Side-chain substitutions in a minibinder designed against SecB

The target was the protein-export protein SecB from Alphaproteobacteria: MAENPAANGAQPNPEAPGNDAQLNALAQYAKDISFENPNAPRSLQPQTEPPQIGIQVNVNAKQLSETDFEVDLTLEGSAKIGNDTLFAFDLTYSGVFRAVNIAPETLHFVIMVECPRLLFPFARQIVADLVRNGGFPPLYIDPIDFIALYRQKAAENAGQGLAPAAPLAN

The starting binder had 72 residues: DDYDDDNKRILVEILILRKSEDGLPEYNLELRYYPLNSPEDIEKVEKIAEELFEEKKEELKAEGASMKMRIV

In silico complex, binder last:
């Protein structure tokens, strides 16, 4: 007597607009890796002060087809004391993603937030491993708030740019 | 956690946004880690960060930009 609950339309109006959207990672890979320790072995001697570290993070995408795109997460960094470089690295860590039933504006969110969030943990570990194999304590890049990056772009589109962030909070 | 971290650093995050004519997003995020050896370093780094922020906005032809500082 009882109908087995199939996920057919027994629930009132189960459809939610745009909820058929799917994002799948089809592949991920390091496209480019470099590491330099140009002043070894002197760079490995005890230092009188901690190094300053600069890292540039870039996210770029390339459309491959109607539904597929490649996202490149590029990390370029160096550690310096004065004018002396301890180490430098470049990493491009990439993924191929398939976006189905995603509107163009939502695709922008996917590229700026979802894809980098998926790639970053792997890229972070690769950088740490590179620095460790260079003879230094591993460098773990702190988490990047990709949602905050998206909110900044949304504010610019609405004409509500914000002043620079408040001073350091602990 | 058992890690008593006396190697704290100051992290400056600078976001530069530029428009892509292809309709795909393009952004640059600069992360700078500075030593934190004394409370005076916070004000020193804040001034460095403000100068760097203005420099990067001009260098990269920013169409949107923001900066954050925090201890890590």
């Amino acid at each position: 007597m009882a109908e087995n609950p199939a996920a057919n339309g027994a629930q009132p109006n189960p459809e939610a607009p745009g909820n058929d959207a799917q994002l799948n990672a089809l592949a991920q890979y390091a496209k480019d890796i470099s590491f330099e320790n140009p002043n070894a072995p002197r760079s490995l001697q005890p230092q009188t002060e901690p190094p300053q570290i600069g890292i540039q993070v870039n996210v770029n995408a390339k459309q491959l087809s109607e539904t597929d795109f490649e996202v490149d997460l590029t990390l370029e960094g160096s550690a310096k004391i004065g004018n002396d470089t301890l180490f430098a690295f470049d990493l491009t860590y990439s993924g191929v993603f398939r976006a189905v039933n995603i509107a163009p504006e939502t695709l922008h969110f996917v590229i700026m937030v979802e894809c980098p969030r998926l790639l970053f943990p792997f890229a972070r570990q690769i950088v740490a491993d590179l620095v460790r194999n260079g003879g230094f304590p591993p460098l773990y890049i702190d988490p990047i708030d990709f949602i905050a990056l998206y909110r900044q772009k949304a504010a610019e589109n609405a004409g509500q740019g914000l002043a620079p962030a408040a001073p350091l909070a602990n | 956690d058992d890690y008593d971290d006396d190697n704290k650093r100051i992290l400056v995050e600078i976001l530069i946004l530029r428009k892509s004519e292809d309709g795909l997003p393009e952004y640059n995020l600069e992360l700078r880690y500075y030593p934190l050896n004394s409370p005076e370093d916070i004000e020193k780094v804040e001034k460095i960060a403000e100068e760097l922020f203005e420099e990067k906005k001009e260098e990269l032809k920013a169409e949107g930009a923001s900066m954050k500082m925090r201890i890590v």

The site combined a target strand, running from Q52 to Q63, with a largely nonpolar surface that included the helix residues I111, M112 and L149 and the loop residue I144. The binder's second strand paired with the target strand through backbone hydrogen bonds, while its first strand reached the helix carrying target L149, Q152 and K153.

None of these binders was made or assayed, so all structures and binding effects are computed predictions. Each candidate was compared with the parent sequence, meaning the best design up to that point.

The first candidate carried P25I/L31F, both in the second strand. Binder P25 had rested against target H108, I111 and M112, and binder L31 had touched target I55 and V57, pairing its backbone with I55. The candidate was predicted to bind far worse and was set aside. It could not be placed reliably on the target. Losing the proline ring or crowding the strand pair might have been responsible, but the effects could not be separated.

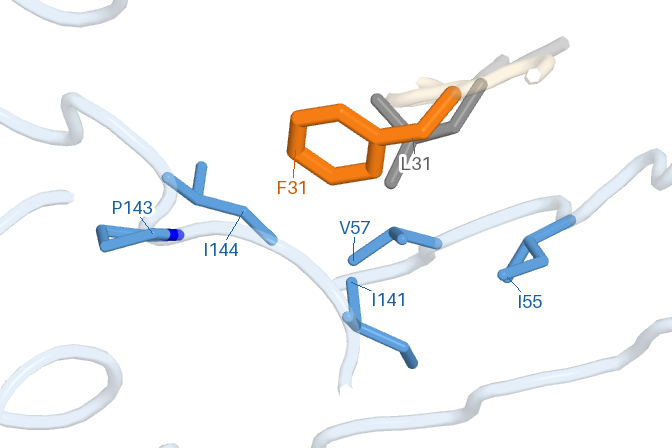
Binder L31F laid onto the parent's pose near target I55, V57 and I144, with the old side chain gray, the new one orange and target residues blue. Throughout, dashed lines are the polar contacts of just the one model drawn; the discussion ignores those that don't recur across predictions.

In L17F/I71N, the first-strand leucine had touched target K153, and the third-strand isoleucine had touched target L168. Predicted affinity increased greatly, and this became the parent sequence. The binder shifted, with F17 lying against target M112, Q152 and K153, while N71 made no lasting contact. The larger ring plausibly helped by bridging two target helices, although neither substitution was examined alone.

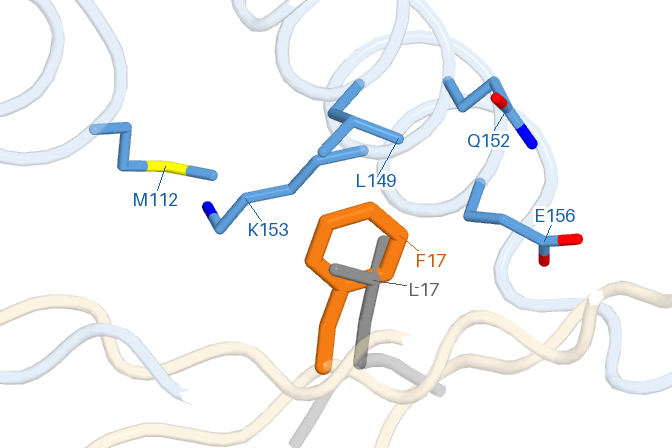
Binder L17F among target M112, L149, Q152 and K153.

Next came L29I/A65H. Binder L29 had paired its backbone with target V57 and packed against I144 and L149, whereas binder A65 had only grazed target E156. The modelled interface deteriorated, so the parent was kept. I29 retained the leucine's contacts and added packing with target V57, and the H65 backbone bonded to target E156. These contacts did not explain the decline.

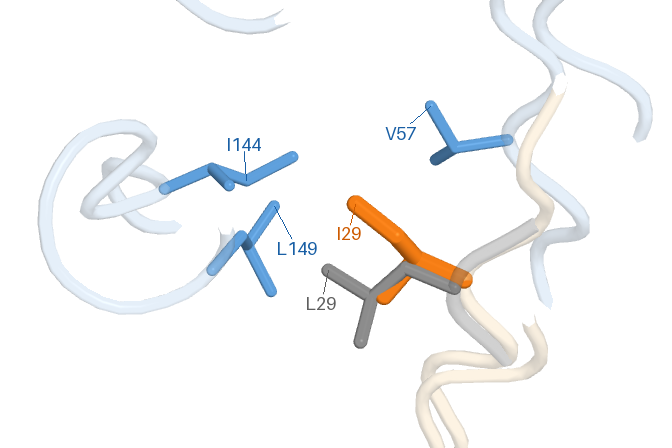
Binder L29I beside target V57, I144 and L149.

The single substitution E30F replaced a second-strand glutamate that had lain against target Q56. Predicted affinity was essentially unchanged, and the parent stayed. The phenylalanine leaned on the same glutamine, and binder R32 gained contacts with target G54 and I55. Position 30 therefore seemed to tolerate quite different side chains.

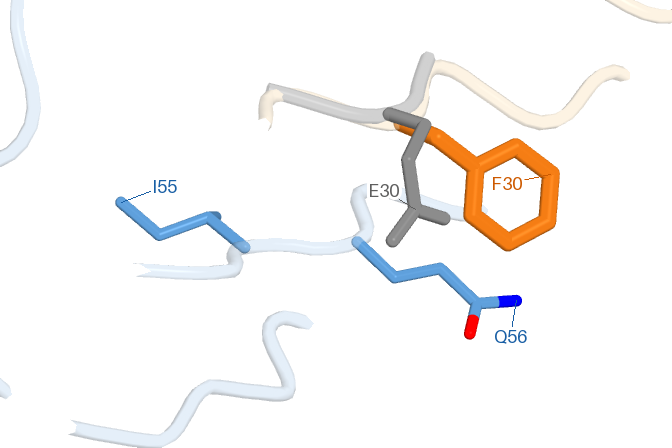
Binder E30F next to target I55 and Q56.

Y27F removed a hydroxyl from the second strand. The tyrosine had nestled among target V59, M112 and L149 and formed a hydrogen bond to the M112 backbone. This candidate was a poorer predicted binder and was dropped. F27 preserved the packing and strand pairing and even reached target F146, but the bond to M112 was gone. The hydroxyl probably mattered because it satisfied a backbone polar group in otherwise nonpolar surroundings.

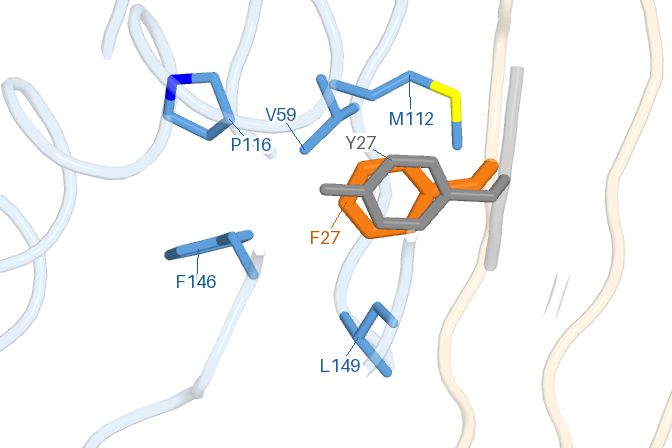
Binder Y27F with target V59, M112, F146 and L149.

L15E/L31P altered a first-strand leucine that had covered target L149 and Q152, together with the leucine paired with target I55. The substitutions were predicted to destabilize the complex severely and were not kept. No dependable binding arrangement emerged. Proline lacks the amide hydrogen used in strand pairing, and glutamate would bring a charge against target L149, so either could have done harm.

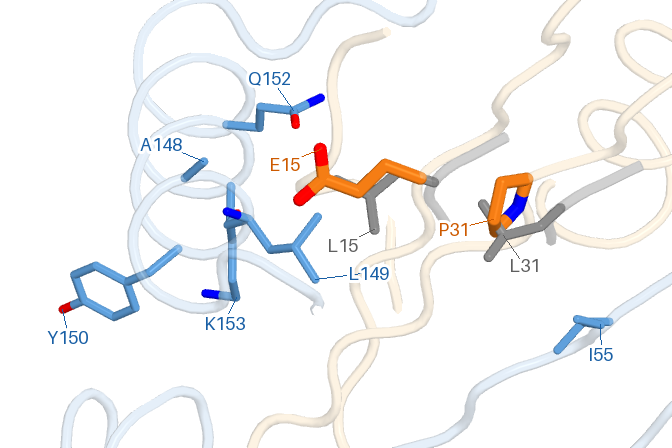
Binder L15E/L31P laid onto the parent's pose, with target I55, L149, Q152 and K153.

In L24Q/E30N, the binder leucine had touched target A61 and K62, and the glutamate had touched target Q56. Predicted affinity decreased sharply, leaving the parent in place. Q24 merely brushed target A61, while N30 formed a hydrogen bond to target Q56. Given the earlier tolerance at position 30, lost nonpolar packing at position 24 seemed the likelier cause, though it was not isolated.

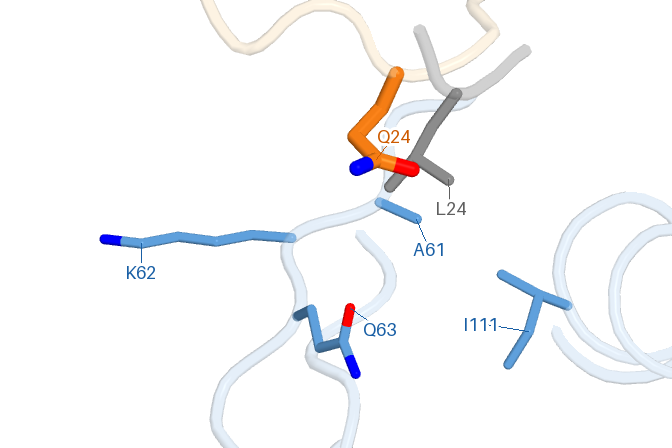
Binder L24Q near target A61, K62, Q63 and I111.

N28E/Y34I changed an asparagine that had been hydrogen-bonded to target Q56 and a tyrosine that had rested on target Q52. The result was a much poorer predicted binder, which was discarded. Its position on the target was uncertain, so contacts offered no explanation. Both original side chains had suited glutamine in principle, one as an amide partner and the other as a flat packing surface.

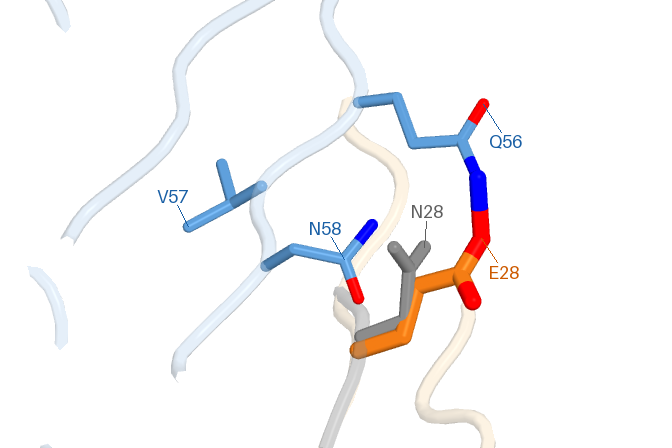
Binder N28E with target Q56, V57 and N58.

The candidate F17Y/L29Q added polar groups to the ring lying on target M112, Q152 and K153 and to the position facing target I144 and L149. It was predicted to bind far worse, and the parent was retained. No trustworthy placement was found. Burying a glutamine amide among nonpolar residues would probably be costly, although the new hydroxyl might also have contributed.

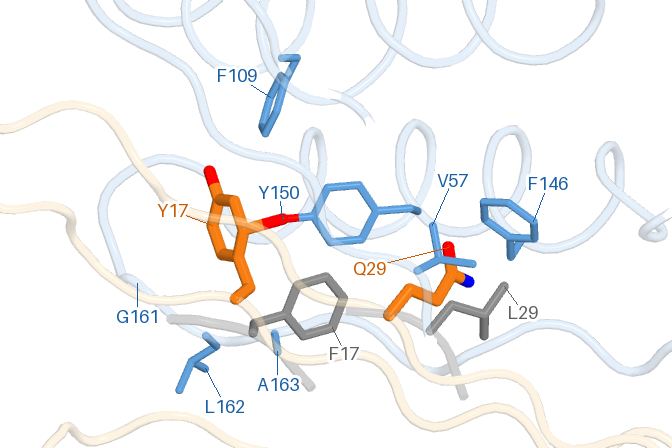
Binder F17Y/L29Q with target V57, F109, F146 and Y150.

L24P/L31H replaced two second-strand leucines, one against target A61 and K62 and the other against target I55. The modelled interface deteriorated greatly, and neither substitution was carried forward. The binder had no well-defined position on the target. Proline may have distorted the start of the strand, and histidine may have been too polar for target I55.

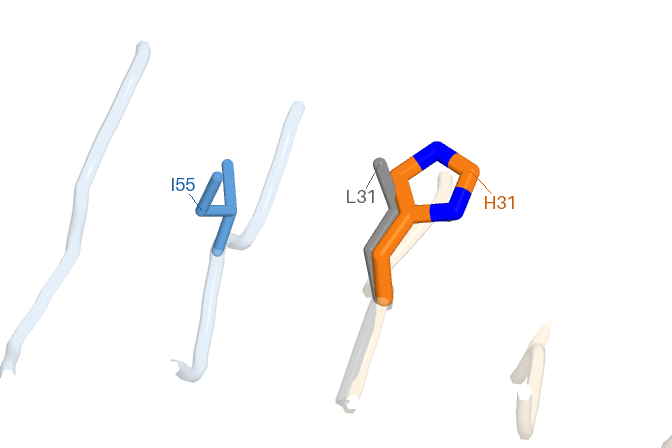
Binder L31H laid onto the parent's pose beside target I55.

L29F/Y33W enlarged two side chains along the paired strand. Binder L29 had fitted against target I144 and L149, and binder Y33 had met target I53 through both backbone and side chain. A large decrease in predicted affinity followed, so the parent stood. The complex could not be modelled with confidence. One or both rings may have been too bulky to let the backbones meet.

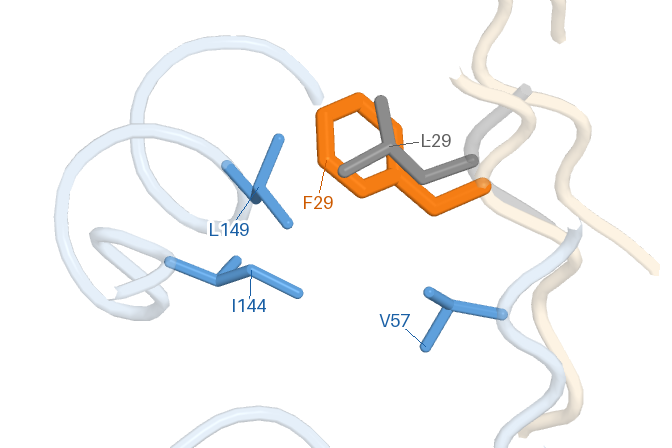
Binder L29F with target V57, I144 and L149.

S20N changed a first-strand serine that had made no consistent contact with the target. The substitution was predicted to stabilize the complex, and the candidate became the parent sequence. N20 formed hydrogen bonds to target N60 and to the backbone of target A61. The longer amide side chain apparently reached polar groups that serine could not.

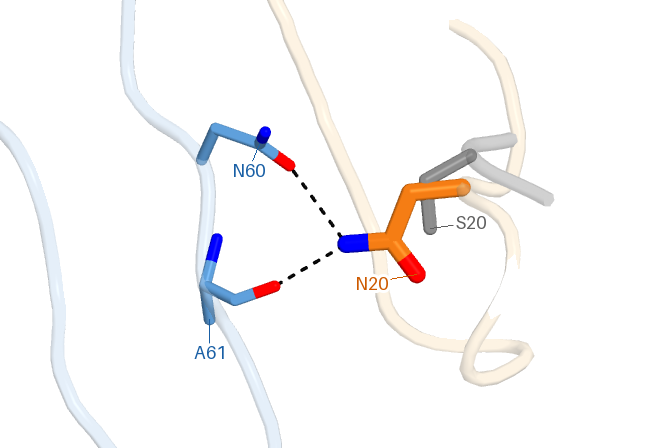
Binder S20N beside target N60 and A61.

In L15F/E30F, the leucine had packed against target L149 and Q152, while the glutamate in this parent had only skimmed target I55 and Q56. The modelled interface improved, and both substitutions entered the parent sequence. F15 lay against target L149 and K153, F30 covered target Q56, and binder R32 again engaged target G54 and the I55 backbone. E30F alone had been neutral in an earlier parent, which suggested that aromatic packing at position 15 supplied the gain, although a joint effect remained possible.

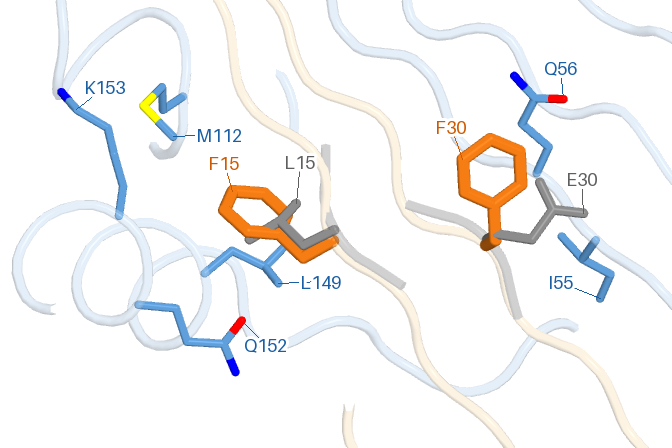
Binder L15F/E30F with target I55, Q56, L149 and K153.

R32Y/Y33F altered neighbours late in the second strand. Binder R32 had touched target G54 and bonded to the I55 backbone, and binder Y33 had paired with target I53 and bonded to D142. This candidate was predicted to bind worse and was not adopted. It sat differently on the target, with Y32 against target Q56 and F33 scarcely reaching target I55. Losing either side chain's hydrogen bond could have loosened this end of the strand.

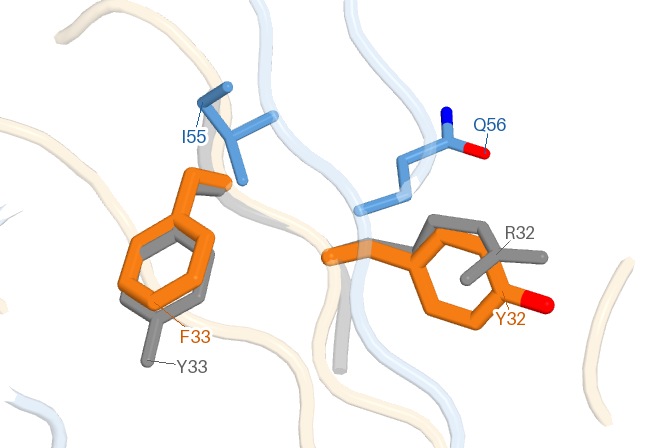
Binder R32Y/Y33F near target I55 and Q56, with the parent laid onto the new pose.

L24R/Y34H exchanged a leucine that had lain against target A61 and I111 and the tyrosine on target Q52. Predicted affinity decreased steeply, and the parent was kept. R24 only grazed target A61, K62 and Q63, and H34 found no stable partner. The binder shifted, losing the N20 hydrogen bonds and the contact between F17 and target M112. The result fitted a preference for nonpolar packing at position 24, but the loss at position 34 could also have mattered.

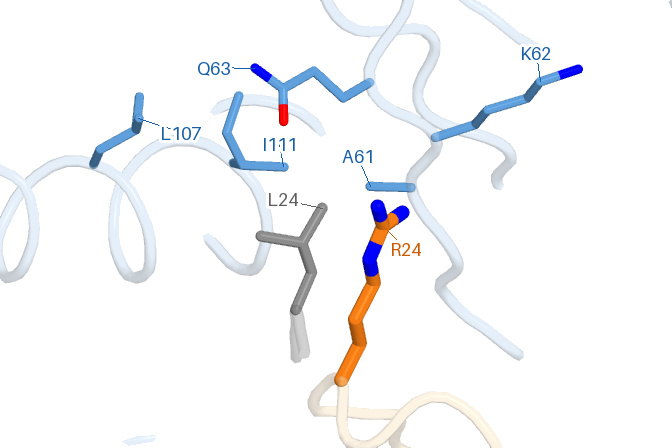
Binder L24R near target A61, K62, Q63 and I111.

Y33F on its own removed the hydroxyl from the tyrosine that had paired with target I53 and bonded to target D142. It was predicted to destabilize the complex and was rejected. The binder again took a different pose, in which F33 lost the pairing with target I53 and only lightly touched I55. The hydroxyl thus appeared to help hold this end in place, and its removal could have accounted for the R32Y/Y33F result.

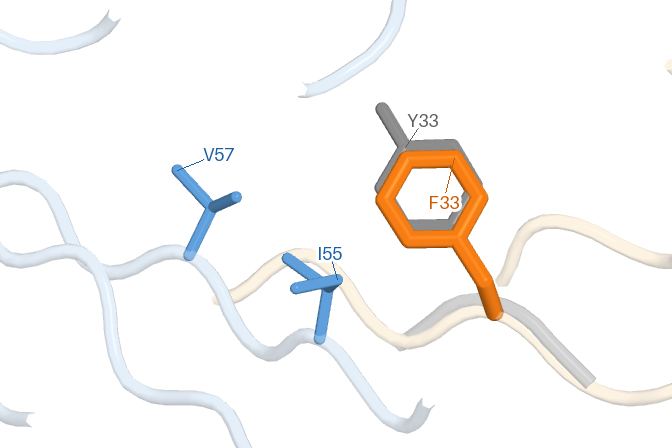
Binder Y33F near target I55 and V57, with the parent laid onto the new pose.

The best design carried L15F/L17F/S20N/E30F/I71N, had a confidently modelled interface and was predicted to bind far better than the start: DDYDDDNKRILVEIFIFRKNEDGLPEYNLFLRYYPLNSPEDIEKVEKIAEELFEEKKEELKAEGASMKMRNV

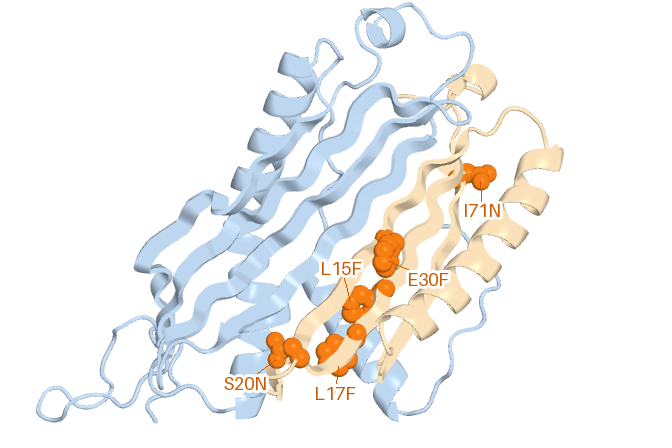
The final complex, with the target pale blue, the binder pale orange and side chains that differ from the start as orange spheres.

Overall, the predictions favored a binder strand whose positions 27, 29, 31 and 33 paired with the backbone of target V59, V57, I55 and I53. Tyrosine was preferred to phenylalanine at binder positions 27 and 33, where the hydroxyls reached the target M112 backbone and D142. Leucine remained the best choice tried at binder positions 24, 29 and 31, as did proline at 25, although these were only ever changed alongside another residue.

On the binder's first strand, the favored designs placed phenylalanines at 15 and 17 against target M112, L149 and K153, and an asparagine at 20 beside target N60 and A61. Binder position 30 accepted either glutamate or phenylalanine. The predictions argued against removing the hydroxyls at 27 and 33 and, less directly, against replacing binder N28 and Y34 together or putting proline, polar groups or bulky rings in place of the second-strand leucines.